Our target was a VapC45 PIN-like domain-containing protein from Dyadobacter: MNRIYIDENISPHLASGLHILERPNGDAFEVLSIESVFGRGALDEDWLPKIGKEKGVVITQDLNIHRTRRQRELFEEHHVGVFFLSPPSKTGYQYWEMVEQIIKRWREIKKLSKGNRPFAYRCTSRSTDFERL

We started from this 94-residue minibinder: SEEEEKIFKENRNLLITLKEEMMGLAERLNKNKDLNESYFRRRLFRIAVKYSYLEFKVSKAKELEEGKKQLKKLKETKKELEKLVKEFEKKLAQ

In silico complex, binder last:
């Protein structure tokens, strides 16, 4: 079972929506929300070790260069896979823009999620494919 | 009240039906990957996200007027899904 977690800076309803669509496939992927599983405001340092033990994957927005740099270090340390979505503005993607970005890239995310941990990928709104960091 | 119970029950029944229909279309899309999958998956995902939000609101509703607003939104969402299913069926026939 590949577990893909949606970070707290993205709506938990995206996670629920993706999970509903993956249920009929009967194999491979469970989609969860960090906020729903670990609680609102949980620190990265607290949930990363747990996700790393299950070889989990995280999808998050790249909103803050310091947080993103620290996250890359922590994800690598805990053997977690991460996908960074880099919005065109510091305020992040609008709600439905984020929905479009994730679903547009969902096949690629599932494909790359099968790779060895750790990994880090990034894309902007204009990227065709994820770029490995 | 009796009216509240009828509305809340109808909302819960619509949630069940809508979820089954969404999962059914998702399964059909997986079996027909060559039929403009990006378009149909995008539309279906938006409906699923709306569904998740409505499911949350229905679970929290305590007032008749909130239940009625949710019923309206659930019916609108169901119509949106039915339209998407019809579009999909037309593509299959081609």
């Amino acid at each position: 079972m590949n577990r893909i977690y949606i970070d707290e800076n993205i709506s938990p309803h995206l996670a629920s929506g993706l999970h509903i669509l993956e249920r009929p496939n009967g194999d491979a992927f469970e989609v969860l929300s960090i906020e729903s599983v670990f609680g609102r405001g949980a620190l990265d340092e607290d949930w990363l070790p747990k996700i790393g033990k299950e070889k989990g994957v995280v999808i998050t927005q790249d909103l803050n260069i310091h947080r993103t740099r620290r996250q890359r270090e922590l994800f690598e340390e805990h053997h977690v896979g991460v996908f960074f979505l880099s919005p065109p503005s510091k305020t992040g993607y609008q709600y439905w823009e984020m929905v479009e970005q994730i679903i547009k890239r969902w096949r690629e995310i599932k494909k790359l999620s099968k790779g060895n941990r750790p990994f880090a990928y990034r894309c902007t709104s204009r990227s065709t494919d994820f770029e490995r960091l | 009240s009796e009216e509240e119970e009828k509305i809340f029950k109808e909302n819960r029944n619509l949630l069940i039906t809508l979820k089954e229909e969404m999962m059914g279309l998702a399964e059909r899309l997986n079996k027909n990957k060559d039929l403009n999958e990006s378009y149909f998956r995008r539309r279906l995902f938006r409906i699923a996200v709306k569904y998740s939000y409505l499911e949350f609101k229905v679970s929290k509703a305590k007032e008749l007027e909130e239940g009625k607003k949710q019923l309206k939104k659930l019916k609108e969402t169901k119509k949106e899904l039915e339209k998407l299913v019809k579009e999909f069926e037309k593509k299959l026939a081609q």

The site lay mainly on two helical stretches of the target, His13 to Arg23 and Tyr95 to Arg107, along with Pro24 and Asn25 in a loop. It combined a hydrophobic patch with charged residues such as Glu100, and the binder met it mostly through its second helix. Every structure and outcome here came from computer prediction, with nothing measured at the bench.

The first mutant, V49A with F56I, was expected to be a far weaker binder than the starting design. Binder Val49 had nestled against target His13, Leu14, Tyr95 and Trp96, while binder Phe56 had leaned on that same histidine. With both side chains trimmed, the binder could not be placed reliably. Lost packing was a plausible cause, though either replacement could have been responsible.

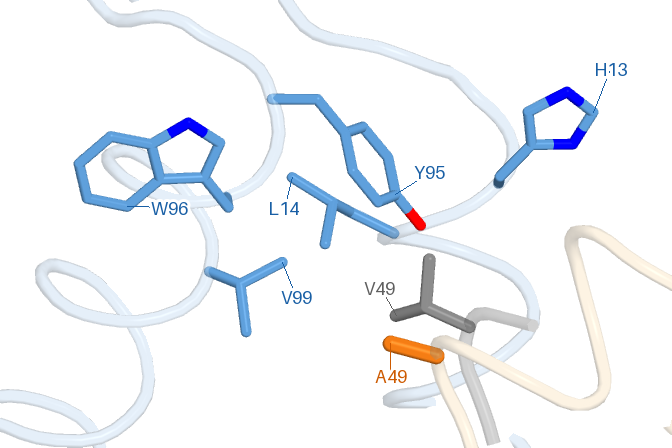
V49A is shown near target His13, Leu14, Tyr95 and Trp96, with the old side chain gray, the new one orange and target residues blue. Throughout, dashed lines are the polar contacts of just the one model drawn; the description keeps to bonds found in a majority of the models.

N30Y, in the first helix, was predicted to be helpful. The asparagine had made a hydrogen bond to target Asn25, whereas the tyrosine rested against both Pro24 and Asn25. Aromatic rings often sit well on proline, which may explain the gain. Elsewhere, binder Ser52 picked up a hydrogen bond to target Ser16, while binder Glu37 lost its salt bridge to target Arg107. This mutant became the current lead.

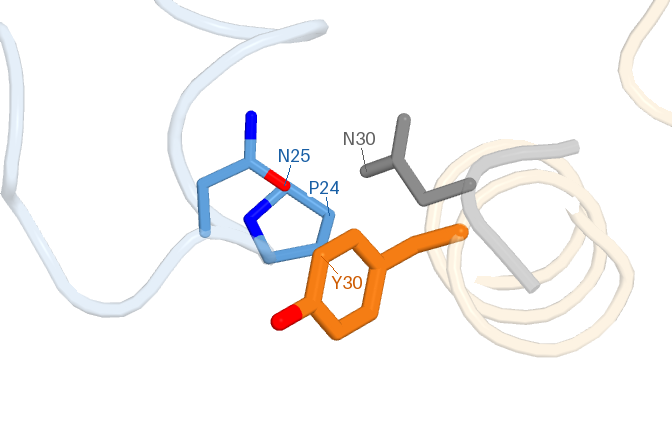
N30Y is shown beside target Pro24 and Asn25.

On that background, F45A was predicted to be very harmful. From the second helix, Phe45 had reached target Leu14, Gly17, Leu18, Leu21, Val99 and Ile103, spanning both helical stretches. Alanine kept only Ile103, and the binder shifted. A methyl group cannot fill the space of a ring, and new contacts from the binder's third helix apparently did not compensate.

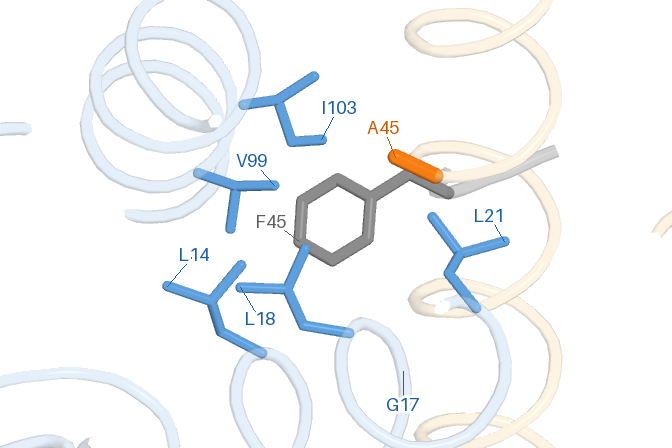
F45A is shown among target Leu14, Gly17, Leu18, Leu21, Val99 and Ile103.

Pairing R42K with L44G gave a mutant expected to be a much weaker binder. The lysine still touched target Ile103 but lacked the arginine's salt bridge to Glu100, and the glycine hardly reached target Leu21, where leucine had packed. Glycine may also have loosened the second helix, although this pair could not separate those effects.

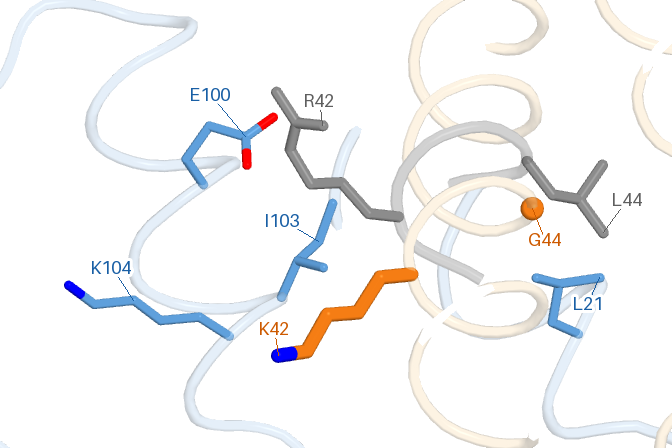
R42K and L44G appear with target Leu21, Glu100, Ile103 and Lys104.

K33P and Y53F together were predicted to be helpful. Binder position 33, in a loop, had no lasting contact before or after, and the ring at 53 lay against target His13 with or without its hydroxyl. Binder Glu37 regained its salt bridge to target Arg107, and binder Lys78 and Leu81 settled onto target Ile20. Proline may have stiffened the loop, but neither replacement could be credited alone. Both joined N30Y in the current lead.

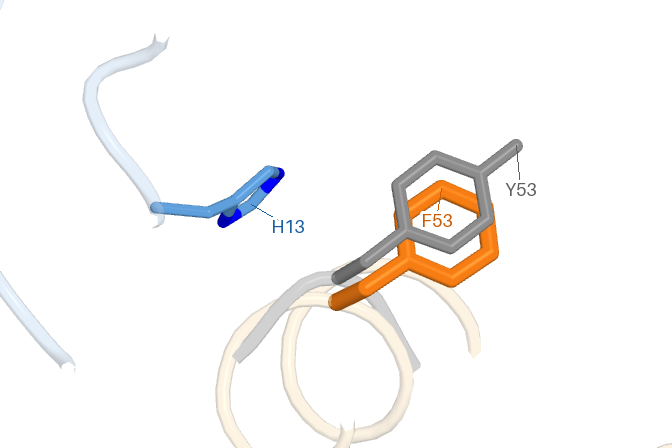
Y53F is shown next to target His13.

The combination of F53Y and K78E was predicted to be strongly harmful. The restored tyrosine still met target His13. In the binder's third helix, Lys78 had rested on target Ile20, close to the like charge of Arg23, but glutamate held no steady contact and the binder moved. An opposite charge might have looked attractive there, yet no salt bridge formed at 78.

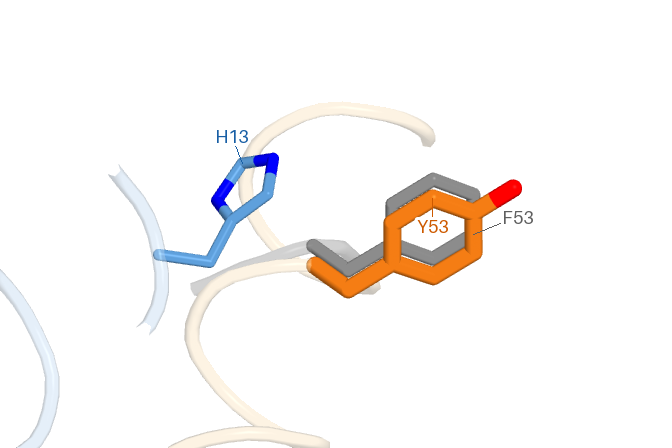
F53Y is shown next to target His13.

K19E was predicted to be harmless, with no real gain either. Neither side chain at this first-helix position engaged the target consistently, which probably explains why reversing the charge mattered so little. The current lead kept its lysine.

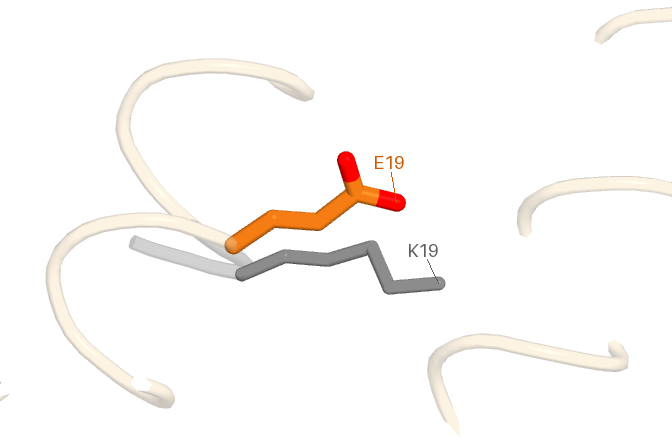
K19E is shown with no target residue near enough to draw.

F45A, now made in the current lead, was again expected to give a far weaker binder. The ring had covered the target's hydrophobic patch, here including Ile102, while alanine reached only Ile103. Binder Arg46 also came away from target Trp96. Poor filling of the patch was again the likely cause.

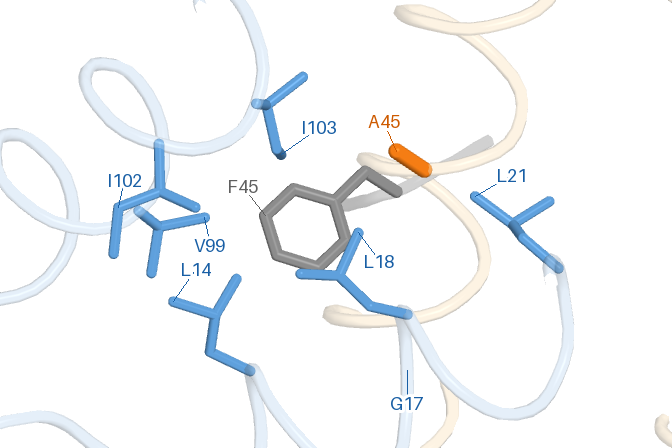
F45A appears among target Leu14, Gly17, Leu18, Leu21, Val99, Ile102 and Ile103.

When F45A came with E63K, the pair was predicted to be harmless, roughly matching the current lead. Alanine again touched only target Ile103, and binder position 63, in a loop, had no stable contact with either charge. The binder shifted, however, bringing its Lys19, Met22 and Met23 onto target Ile20. That arrangement may have offset the missing ring, though the contacts did not reveal how E63K would encourage it. Neither replacement was kept.

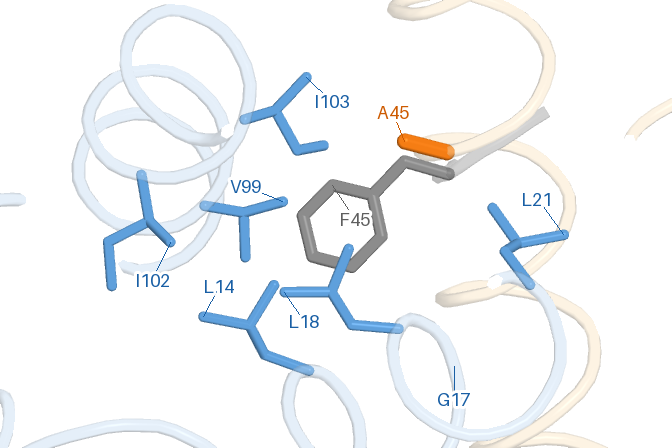
F45A is shown with target residues including Leu14, Leu21, Val99 and Ile103.

V49K was predicted to be severely harmful. Valine had been tucked against target Leu14, Tyr95 and Trp96, and with lysine no dependable arrangement of the complex emerged. A long, charged side chain was probably a poor match for those nonpolar surroundings.

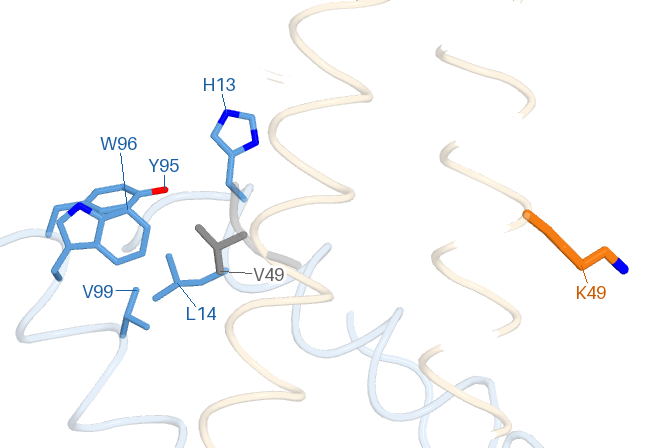
V49K, laid onto the earlier design's pose, is shown near target His13, Leu14, Tyr95, Trp96 and Val99.

The E89M mutant was expected to be a much weaker binder. This third-helix glutamate had only grazed target Asn25, and methionine found no regular partner. Elsewhere, binder Glu82 lost its salt bridge to target Arg23, and binder Phe45 lost touch with target Leu14. Those indirect changes may have mattered, since the contacts at 89 explained little.

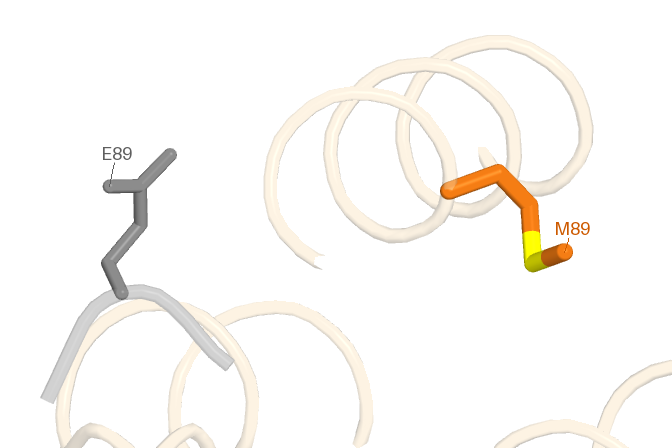
E89M is shown with the old binder laid onto the new pose and no target residue close enough to draw.

T77I, also in the third helix, was predicted to be neutral. Neither threonine nor isoleucine held on to the target, so the extra hydrophobic surface presumably had nothing there to cover. The current lead stood.

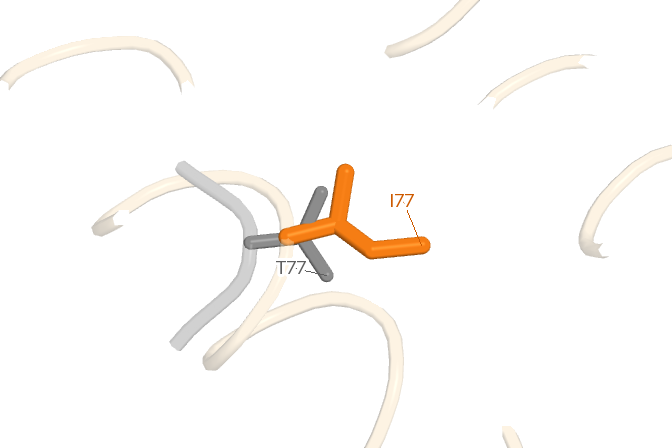
T77I is shown with no target residue within drawing range.

Combining K19E with F45A was predicted to be very harmful. Binder position 19 remained without a steady partner, and alanine at 45 retained only target Ile103. Because K19E alone had changed little and F45A alone had been costly, the missing ring was the likelier cause.

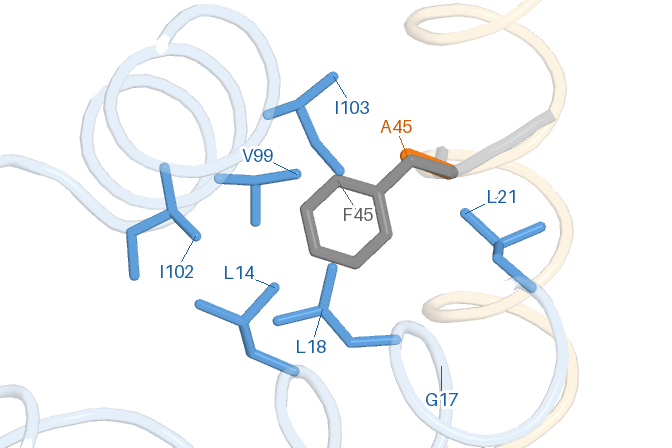
F45A is shown facing target residues including Leu18, Leu21, Ile102 and Ile103.

With L81K, the design was expected to be a far weaker binder. Leucine had packed from the third helix onto target Ile20, and the lysine mutant could not be positioned with confidence. Putting a charge into that hydrophobic contact may have disturbed the interface, the binder's own packing, or both.

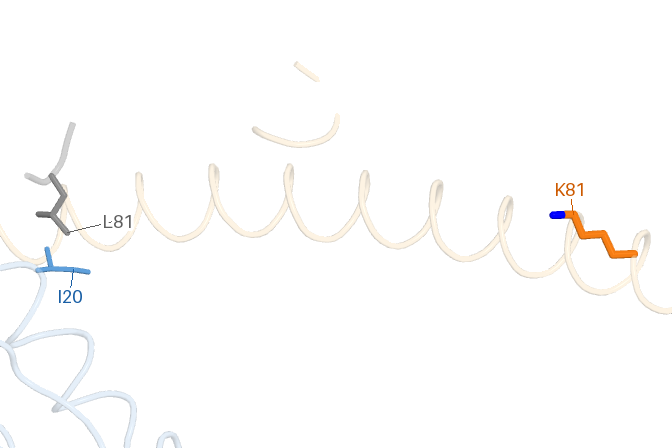
L81K, laid onto the earlier design's pose, is shown beside target Ile20.

F45A together with F53Y was predicted to be highly harmful. Alanine again gave up everything but target Ile103, while the tyrosine stayed on target His13. Binder Ser52 lost its hydrogen bond to that histidine, and binder Arg46 left target Trp96. The outcome resembled F45A alone, so it said little about the hydroxyl at 53.

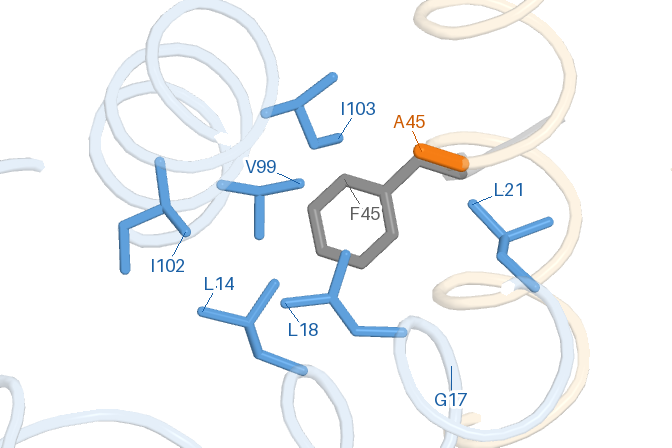
F45A is drawn with target residues including Leu14, Gly17, Val99 and Ile103.

E82W was expected to make a much weaker binder. The third-helix glutamate had formed a salt bridge with target Arg23, whereas tryptophan lay against Arg23 and Pro24. Binder Ala48 also gained contact with target Leu21. The added packing apparently could not substitute for the charge pair.

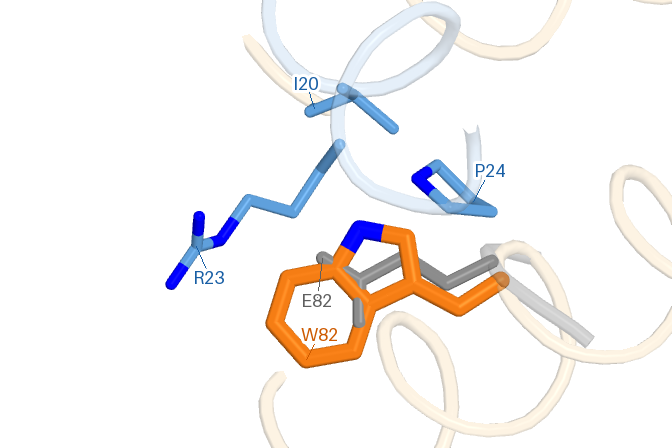
E82W appears with target Ile20, Arg23 and Pro24.

R42K on its own was predicted to be harmful, though the drop was more moderate. Both arginine and lysine formed a salt bridge with target Glu100, so the contacts did not explain the difference. Arginine's broad guanidinium group may simply have offered better hydrogen-bonding geometry.

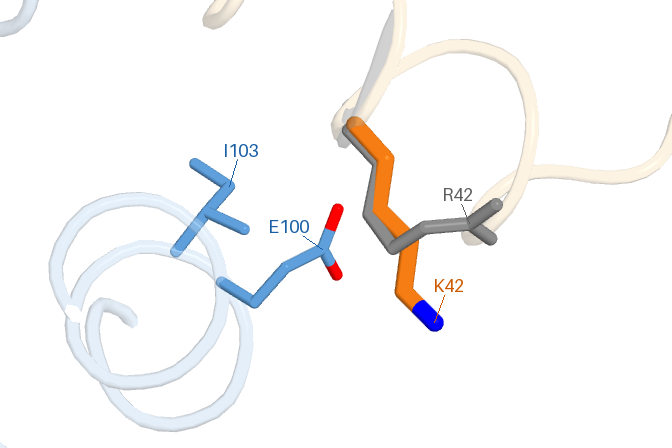
R42K is shown near target Glu100 and Ile103.

K50F was predicted to be strongly harmful. The second-helix lysine had lain against target Trp96, and phenylalanine did not maintain that contact. Lysine can offer a tryptophan ring both a flexible hydrocarbon chain and a positive charge, which may have suited this spot better than a rigid aromatic group.

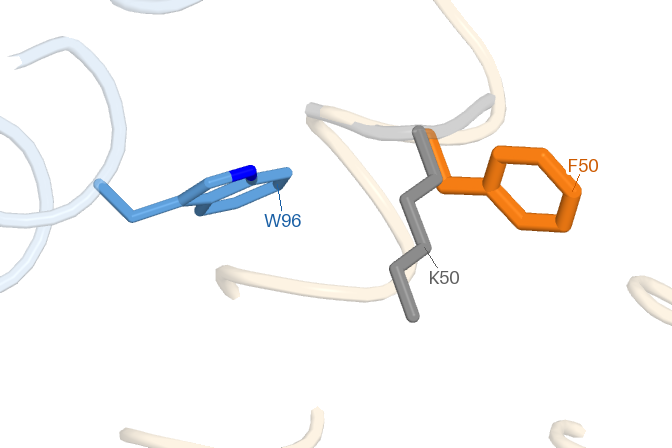
K50F is shown beside target Trp96.

The best design overall therefore carried N30Y, K33P and Y53F. Its interface was modelled with confidence, and it was expected to be a far stronger binder than the starting design. Its sequence was: SEEEEKIFKENRNLLITLKEEMMGLAERLYKNPDLNESYFRRRLFRIAVKYSFLEFKVSKAKELEEGKKQLKKLKETKKELEKLVKEFEKKLAQ

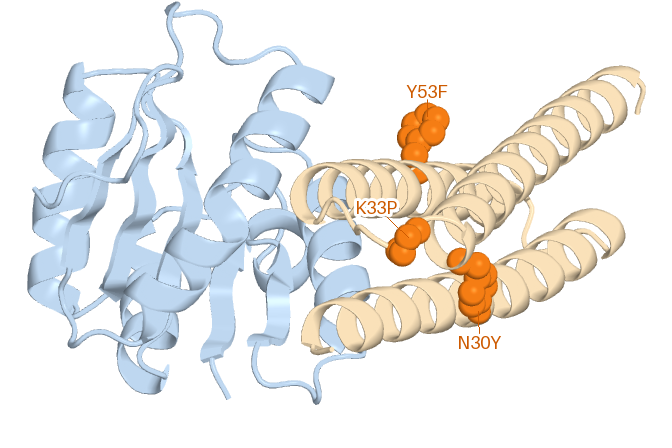
The whole final complex is shown with the target pale blue, the binder pale orange and the side chains that differ from the start as orange spheres.

So what did this target want? The predictions favored a binder whose second helix placed a large aromatic, Phe45, across the hydrophobic patch and a compact nonpolar residue, Val49, against target Leu14, Tyr95 and Trp96. Binder Ser52, Phe53 and Phe56 gathered around target His13, and binder Leu81 gave target Ile20 a hydrophobic partner. Around that core, they favored arginine at 42 for target Glu100, glutamate at 82 for target Arg23 and lysine at 50 for target Trp96. They also preferred binder Tyr30 and the Pro33 and Phe53 pair, although neither Tyr30 nor Pro33 held a steady target contact in the final complex.

The predictions argued against putting lysine at binder position 49 or 81, trading the charged residues at 50 or 82 for aromatics, or placing methionine at 89. They also disfavored shrinking binder Phe45, which was tolerated only alongside E63K, in a shifted pose.